Mutating a nanobody against the bacterial lipoprotein Blc

The target was Blc, a lipoprotein of the bacterial outer membrane. Its binding site spanned strands, loops and a short helical stretch, and the binder was a nanobody of 114 residues. All structures and outcomes here were computed rather than measured, so every effect on binding is a prediction.

Target sequence: MKVILMILAAVMSTSCATTEFSKTVDYVDINRFMKKWYVIAGRLTFMESGAYNAVEVYTWNNQEDRIDIDFTLIKDSFEGKKKSIPQKGWIENTQTNAHWKVSPFWPLKFNYLVIDLAEDYSWTVIGVPGQEWIWIMSADWKMNDETLNMIIKRVSEMGYSVENIKRVPQQW

Starting nanobody: QVQLVESGGGLVQAEGSLRLSCLVSGDTNGILEMGWYRQAPGKQREFVARILPLRITEYADSVRGRFTISKDNSKKTLYLQMGSLQPEDTAVYYCRLGGNGEYWGQGTQVTVSS

The two are predicted to dock like this:
């Protein structure tokens, strides 16, 4: 019994098993995208757990040629404490504007992918290459179940994981 | 408050050149476009050129190839380099910022004589 041979097979299997997601929309008009987005549903990060009224506001920073991101939420109920998670974004692929590097603080950066976007910019879906997180966001804080289910189906058909997507409560 | 101060206008002969400057003071966060408009006597104000995020530029057809817009963030200045000027370019030129607000400068006169 030679462990060396099994180790080589395992290494080759793990290299072939990469599932990094890389698809994005073909183009994002930054002028139209720099606005308030209500987070309707998602598989959110630990820092975003218990989110109520989660909102992302994207503001163009002309001085630094970047995106300033203000992510706010109310913790654990609509009467909870407000939490703000400011971040900075830089457009990585200027052909599409759909792949950003996003940083909550130096030197941490992660990939931000616009994986789906309504033609009228009424909703969008944000993902990451590892597929750990997803944000389904809308210009309107109300989205009916039919529309949400259609969006989830589109995302699933692209090969992005849709497991454990939960609504974020919104009341304005 | 955002303030805009134009300079560089004046009298120039046809085929000549001018460079307009717009000094920007105040907080420009949320500004999506920076640009130039012009208004000739008796006419509506018209678009000339603008810079969008990622320094994408757009020009009116009447000035494309003759005018160049640029910005220098370290000097907080928007520029309009105008070449091959014609009498039809005679107007008051206004600097404009647009986005989460709208801001205009006082204007600077450009007069092109034949």
């Amino acid at each position: 019994m030679k462990v060396i041979l099994m180790i080589l097979a395992a290494v080759m299997s793990t290299s072939c098993a990469t599932t990094e997601f890389s698809k994005t929309v073909d183009y994002v008009d930054i002028n139209r995208f720099m606005k308030k987005w209500y987070v309707i549903a998602g598989r959110l990060t630990f820092m975003e757990s218990g989110a109520y009224n989660a909102v992302e506001v994207y503001t163009w920073n002309n001085q630094e040629d970047r995106i300033d991101i203000d992510f706010t939420l109310i913790k654990d109920s609509f009467e909870g404490k407000k939490k703000s998670i400011p971040q900075k974004g830089w457009i990585e692929n200027t052909q599409t504007n759909a792949h950003w590097k996003v940083s909550p603080f130096w030197p941490l950066k992660f990939n931000y992918l616009v994986i789906d976007l309504a033609e009228d910019y009424s909703w969008t879906v944000i993902g990451v290459p590892g597929q750990e997180w997803i944000w389904i966001m809308s210009a309107d804080w109300k989205m009916n179940d039919e529309t949400l289910n259609m969006i989830i189906k589109r995302v699933s058909e692209m090969g992005y994981s849709v497991e454990n997507i939960k609504r974020v409560p919104q009341q304005w | 408050q955002v303030q805009l101060v134009e300079s560089g206008g004046g009298l120039v002969q046809a085929e000549g050149s001018l460079r307009l400057s717009c000094l920007v003071s105040g907080d420009t966060n949320g500004i999506l476009e920076m640009g130039w408009y012009r208004q000739a006597p008796g006419k509506q104000r018209e678009f000339v050129a603008r810079i969008l995020p990622l320094r994408i530029t757009e020009y009116a057809d009447s000035v494309r190839g003759r005018f160049t817009i640029s910005k220098d963030n370290s000097k907080k200045t928007l520029y309009l380099q105008m070449g091959s000027l014609q009498p039809e370019d005679t107007a008051v030129y206004y600097c404009r910022l647009g986005g989460n607000g709208e801001y205009w400068g006082q204007g600077t006169q450009v007069t092109v004589s034949s």

Residues are numbered sequentially along each chain, not by an antibody scheme. In the starting model, the nanobody's CDR1 lay against target N31, M34, W60 and N62, while CDR2 reached target I30, W60, D65 and I91. Two framework residues, K71 and N73, added hydrogen bonds to the target loop containing N62 and Q63, and K71 also formed a salt bridge with target D65. Each step mutated the best design so far, called the template. Mutations always refer to the nanobody.

1. The mutation R55I replaced a CDR2 arginine that formed a salt bridge with target D65. Predicted engagement of the target was greatly reduced relative to the template, which was kept. The variant could not be placed on the target with confidence. Isoleucine is short and uncharged, so the loss of the ion pair was a likely cause.

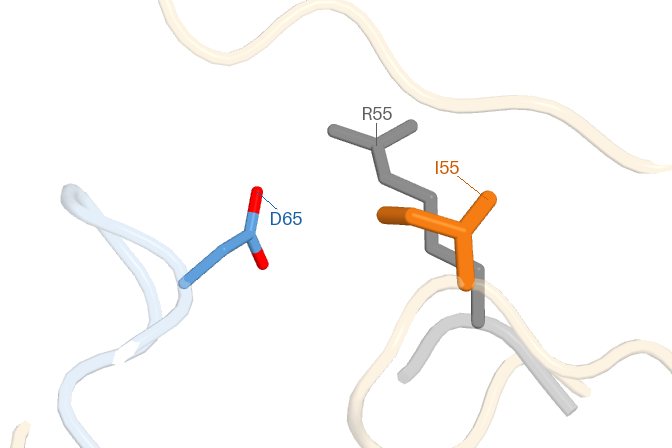
R55I beside target D65, with the old side chain in gray, the new one in orange and target residues in blue, as in all the close-ups. In every panel, a dashed line is a polar contact in that particular model; the text counts only contacts that most of the models share.

2. L52I and P53D were made together in CDR2, where L52 had grazed target N31 and P53 had rested against target I30 and W60. Versus the template, the double mutant was predicted to bind far worse, and it was discarded. No reliable binding mode emerged. A carboxylate would be poorly suited to the nonpolar surface of that isoleucine and tryptophan, but the effects of the two mutations could not be separated.

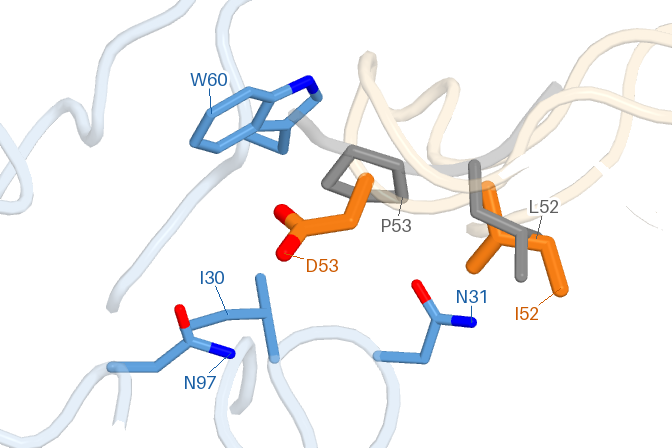
P53D and L52I, with the variant laid onto the earlier design's pose, near target I30, N31, W60 and N97.

3. N29Y put a tyrosine in CDR1, in place of an asparagine that made only light contact with target T59, W60, N61 and D68. For this variant, predicted affinity fell, and the template was unchanged. The tyrosine lay against target T59, N61 and D68 and formed a hydrogen bond with D68, while nanobody N73 gained one to target D65. These added contacts did not explain the decline, and they showed that a fuller interface need not be predicted to bind more tightly.

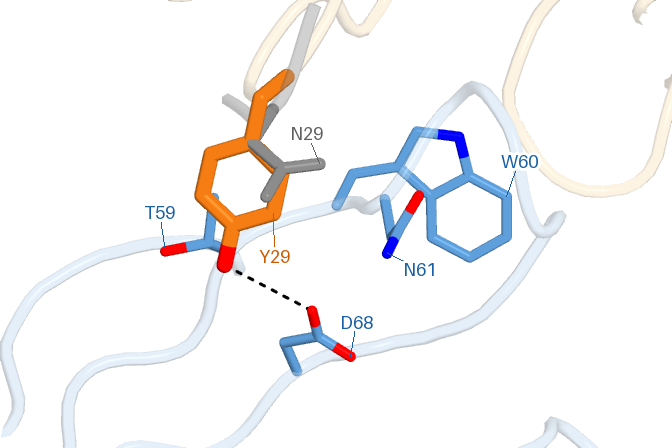
N29Y with target T59, W60, N61 and D68.

4. P53I exchanged the CDR2 proline that sat against target I30 and W60 for another nonpolar residue. Modelled engagement dropped sharply, with no dependable placement of the nanobody, and the template was retained. Hydrophobicity alone was apparently insufficient here. Proline is compact and restricts the backbone, and either property may have helped the loop fit.

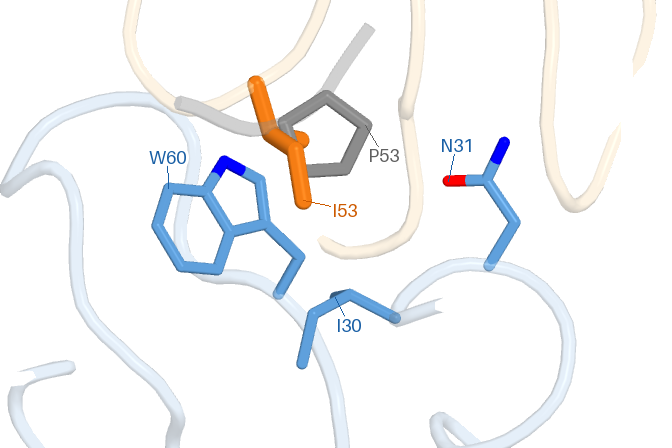
P53I with target I30, N31 and W60.

5. I31W enlarged a CDR1 residue that contacted target N62 and formed a hydrogen bond to it through the nanobody backbone. The variant was predicted to bind far worse than the template and was set aside. Its position on the target was uncertain. The bulky indole ring may have been hard to accommodate without moving CDR1 away from the target loop.

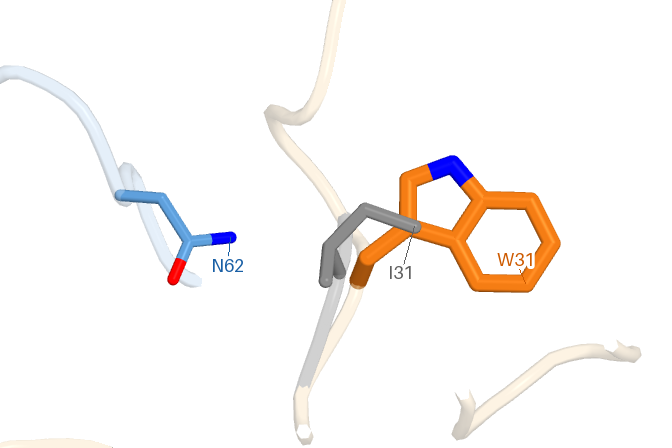
I31W beside target N62.

6. N29R and L54Q were introduced together. In CDR1, N29 had brushed target T59, W60, N61 and D68, and in CDR2, L54 had leaned on target W60 and I91. Predicted affinity rose, and the double mutant became the template. R29 settled against target N61, Q54 kept the leucine's contacts with W60 and I91, and nanobody N73 gained a hydrogen bond to target D65. Both new side chains can lie along a surface while presenting a polar tip, which may have suited this partly polar site. Neither mutation was tested alone, so the gain belonged to the pair.

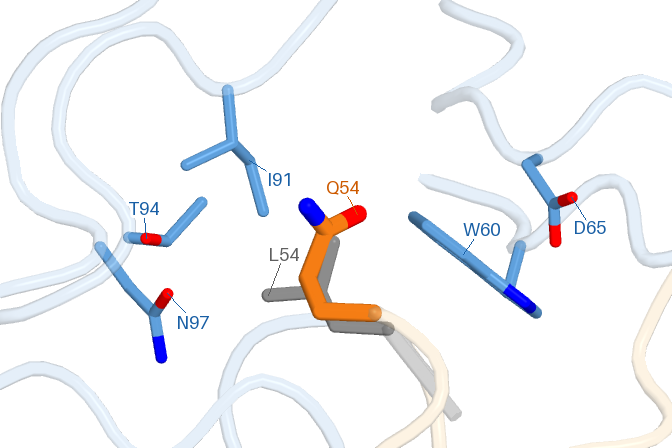
L54Q with target W60, D65, I91, T94 and N97.

7. P53I was made again, now in the template carrying R29 and Q54, where the proline still touched target I30 and W60. Predicted engagement was reduced, and the proline was kept. This time the model showed isoleucine contacting the same two target residues. However, nanobody I31 lost its backbone hydrogen bond to target N62, and nanobody Q54 lost contact with target W60. The proline therefore seemed to matter partly by holding the surrounding interface in place.

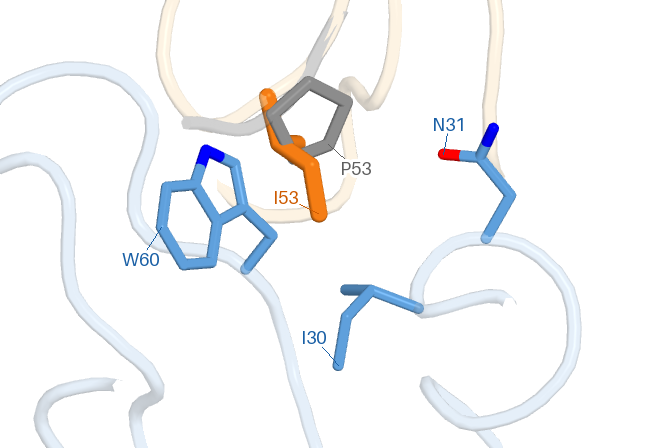
P53I in the later template, with target I30, N31 and W60.

8. G30Y added a large side chain to the CDR1 glycine, whose backbone formed a hydrogen bond with the backbone of target W60. Versus the template, the variant was expected to bind far worse, and it was rejected. Modelling gave no trustworthy arrangement of the complex. Backbone pairing requires two chains to approach closely, and a tyrosine probably obstructed that approach.

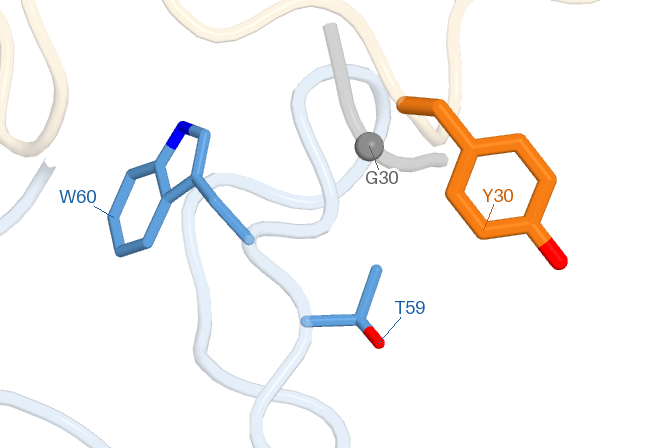
G30Y with target T59 and W60.

9. I31L substituted an isomer for the CDR1 isoleucine whose backbone bonded to target N62. Computed affinity fell, so the template stood. L31 preserved that bond, and nanobody T28 gained hydrogen bonds to N62. In the framework, however, K71 lost a hydrogen bond to target N62 and N73 lost its backbone bond to target Q63. Taken with I31W, this suggested that the shape of isoleucine helped align the nanobody with the target loop, and that the new bonds did not make up for those lost.

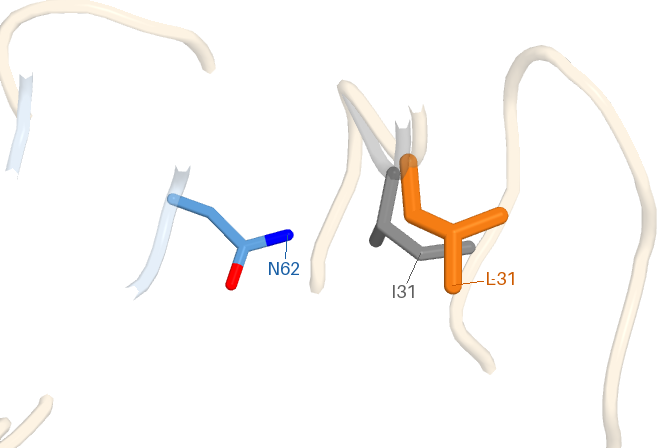
I31L beside target N62.

10. R55Q placed a neutral, polar residue at the CDR2 position that formed a salt bridge with target D65. Engagement was predicted to weaken, and the arginine was retained. Q55 made only faint contact with D65. Nanobody I31 and K71 each lost a hydrogen bond to target N62, and nanobody Q54 no longer rested on target W60. Since neither isoleucine nor glutamine could stand in for arginine, its charge and reach probably anchored this part of the interface.

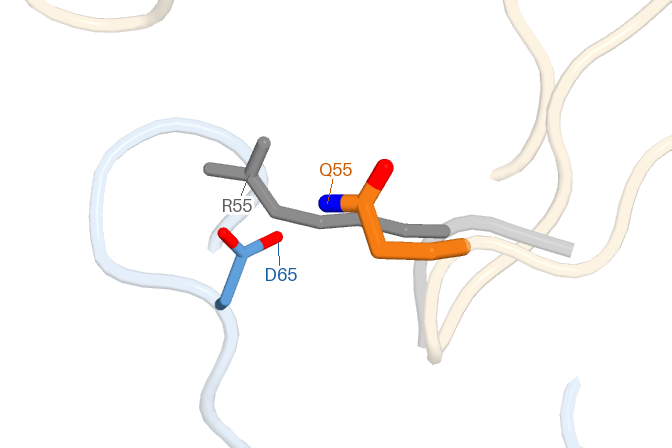
R55Q beside target D65.

11. R29L replaced the CDR1 arginine that lay against target N61. The variant was predicted to bind far worse than the template and was not carried forward. No convincing bound orientation was found. Leucine offers neither charge nor hydrogen bonding to the polar surface around target T59, N61 and D68. Because the polar tyrosine had also fared poorly, arginine's flexibility or its positive charge near D68 may have mattered more than polarity alone.

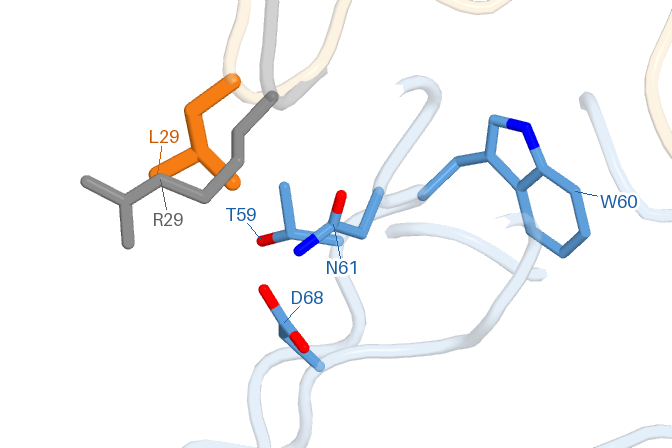
R29L, with the variant laid onto the earlier design's pose, near target T59, W60, N61 and D68.

12. G30A added just a methyl group to the glycine that paired with the backbone of target W60. Predicted affinity fell steeply, and the template remained. A30 only skimmed target T59 and W60, the backbone pairing was gone, and nanobody N73 lost its backbone hydrogen bond to target Q63. Even this small side chain was apparently too much, either because space was tight or because the loop needed a conformation that glycine adopts most easily.

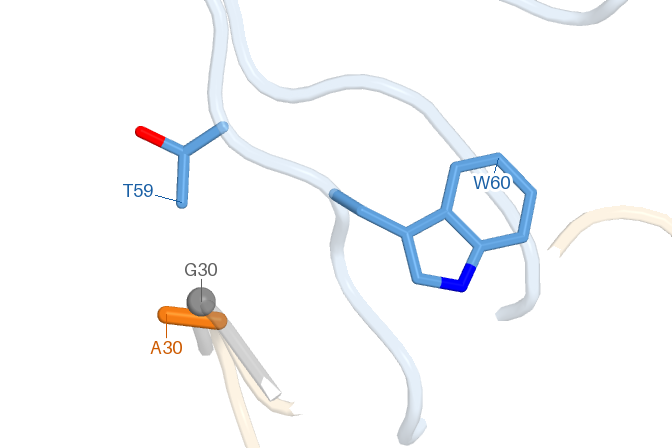
G30A with target T59 and W60.

13. I56R changed a CDR2 residue that had no consistent contact with the target. Modelled engagement improved, and the variant became the template, now carrying R29, Q54 and R56. The new arginine made only a glancing contact with target Y27, too little to explain the gain. Replacing an unused hydrophobic side chain with a long, charged one may have suited the edge of a site containing acidic residues.

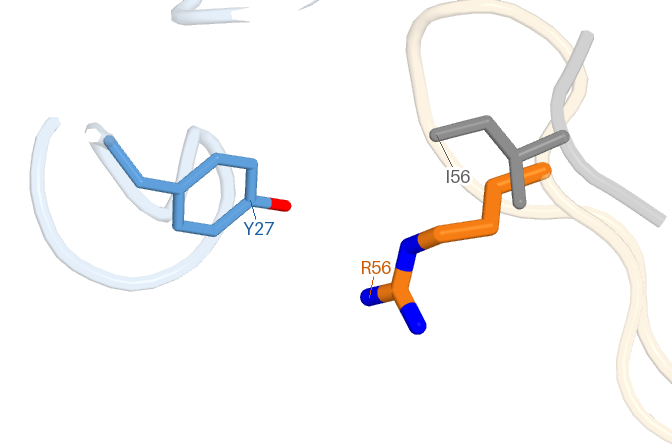
I56R near target Y27.

14. T28H altered a CDR1 threonine that lightly touched target W60, N62 and Q63. Versus the template, the variant was predicted to bind worse, and threonine was kept. The histidine made firmer contact with target Q63, so the contacts offered no clear reason for the result. As with N29Y, a larger ring added contact without any predicted benefit.

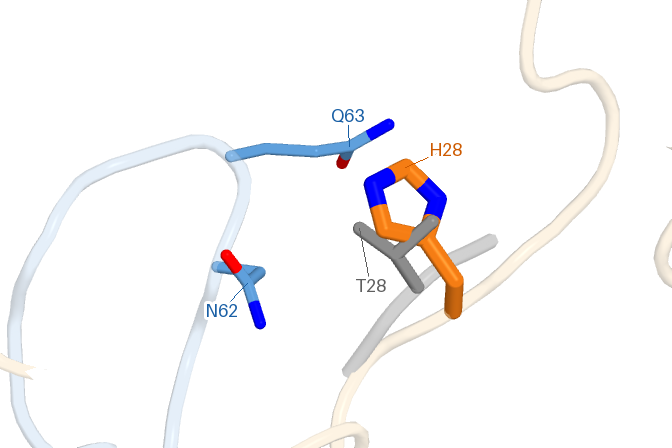
T28H with target N62 and Q63.

15. G30D introduced an acidic side chain at the glycine bonded to the backbone of target W60. For this variant, expected affinity was far lower, and the template was again retained. Like alanine, aspartate lost the backbone pairing, made only slight contact with target T59 and W60, and cost nanobody N73 its backbone bond to target Q63. With tyrosine, alanine and aspartate all strongly disfavored, the likely problem was the presence of a side chain, whatever its chemistry.

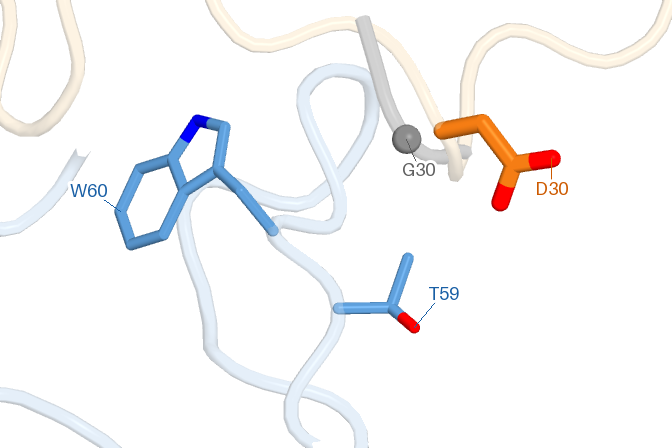
G30D with target T59 and W60.

16. L32I shifted the branch point of a CDR1 side chain that rested against target N31, M34 and W60. Predicted engagement improved, and the variant became the template. I32 kept the contacts with target N31 and W60 and exchanged target M34 for target I30. Nanobody Q54 gained hydrogen bonds to the backbones of target D65 and I91, along with contact with target W90, while the nanobody's own M34 lost contact with target N62. The change in shape may have seated the loops so that the glutamine could use its amide group.

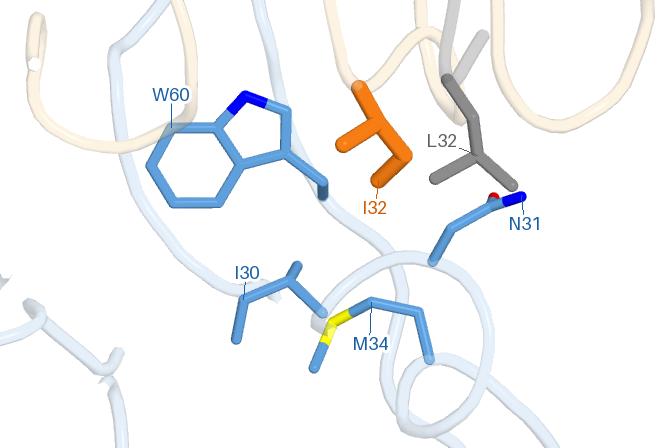
L32I with target I30, N31, M34 and W60.

The best design overall was the product of step 16, carrying N29R, L32I, L54Q and I56R. It was predicted to bind far better than the starting nanobody, and its interface was modelled with confidence.

Final nanobody: QVQLVESGGGLVQAEGSLRLSCLVSGDTRGIIEMGWYRQAPGKQREFVARILPQRRTEYADSVRGRFTISKDNSKKTLYLQMGSLQPEDTAVYYCRLGGNGEYWGQGTQVTVSS

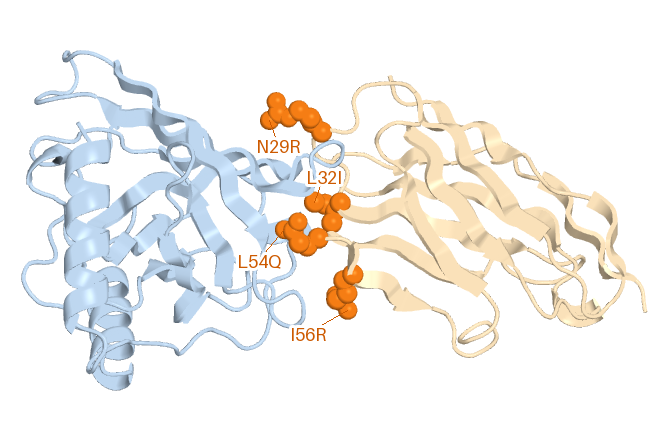
The final complex, with the target in pale blue, the nanobody in pale orange and the side chains that differ from the start shown as orange spheres.

The predictions favored a close fit around target W60. Nanobody G30 paired with its backbone, while I32 and P53 supplied compact nonpolar side chains against target W60 and I30. Isoleucine was preferred at nanobody position 31, probably because it helped framework K71 and N73 keep their hydrogen bonds to target N62 and Q63.

Around this center, the predictions favored long polar or positively charged side chains on the nanobody. In the final model, R55 and K71 formed salt bridges with target D65, and R29 formed one with target D68. Q54 bonded to the backbones of target D65 and I91, and R56 bonded to the backbone of target T94. The changes to avoid, on these predictions, were adding a side chain at position 30, replacing P53, removing the charge at 29 or 55, and placing the tested aromatic rings at 28, 29 or 31, even where they added contacts.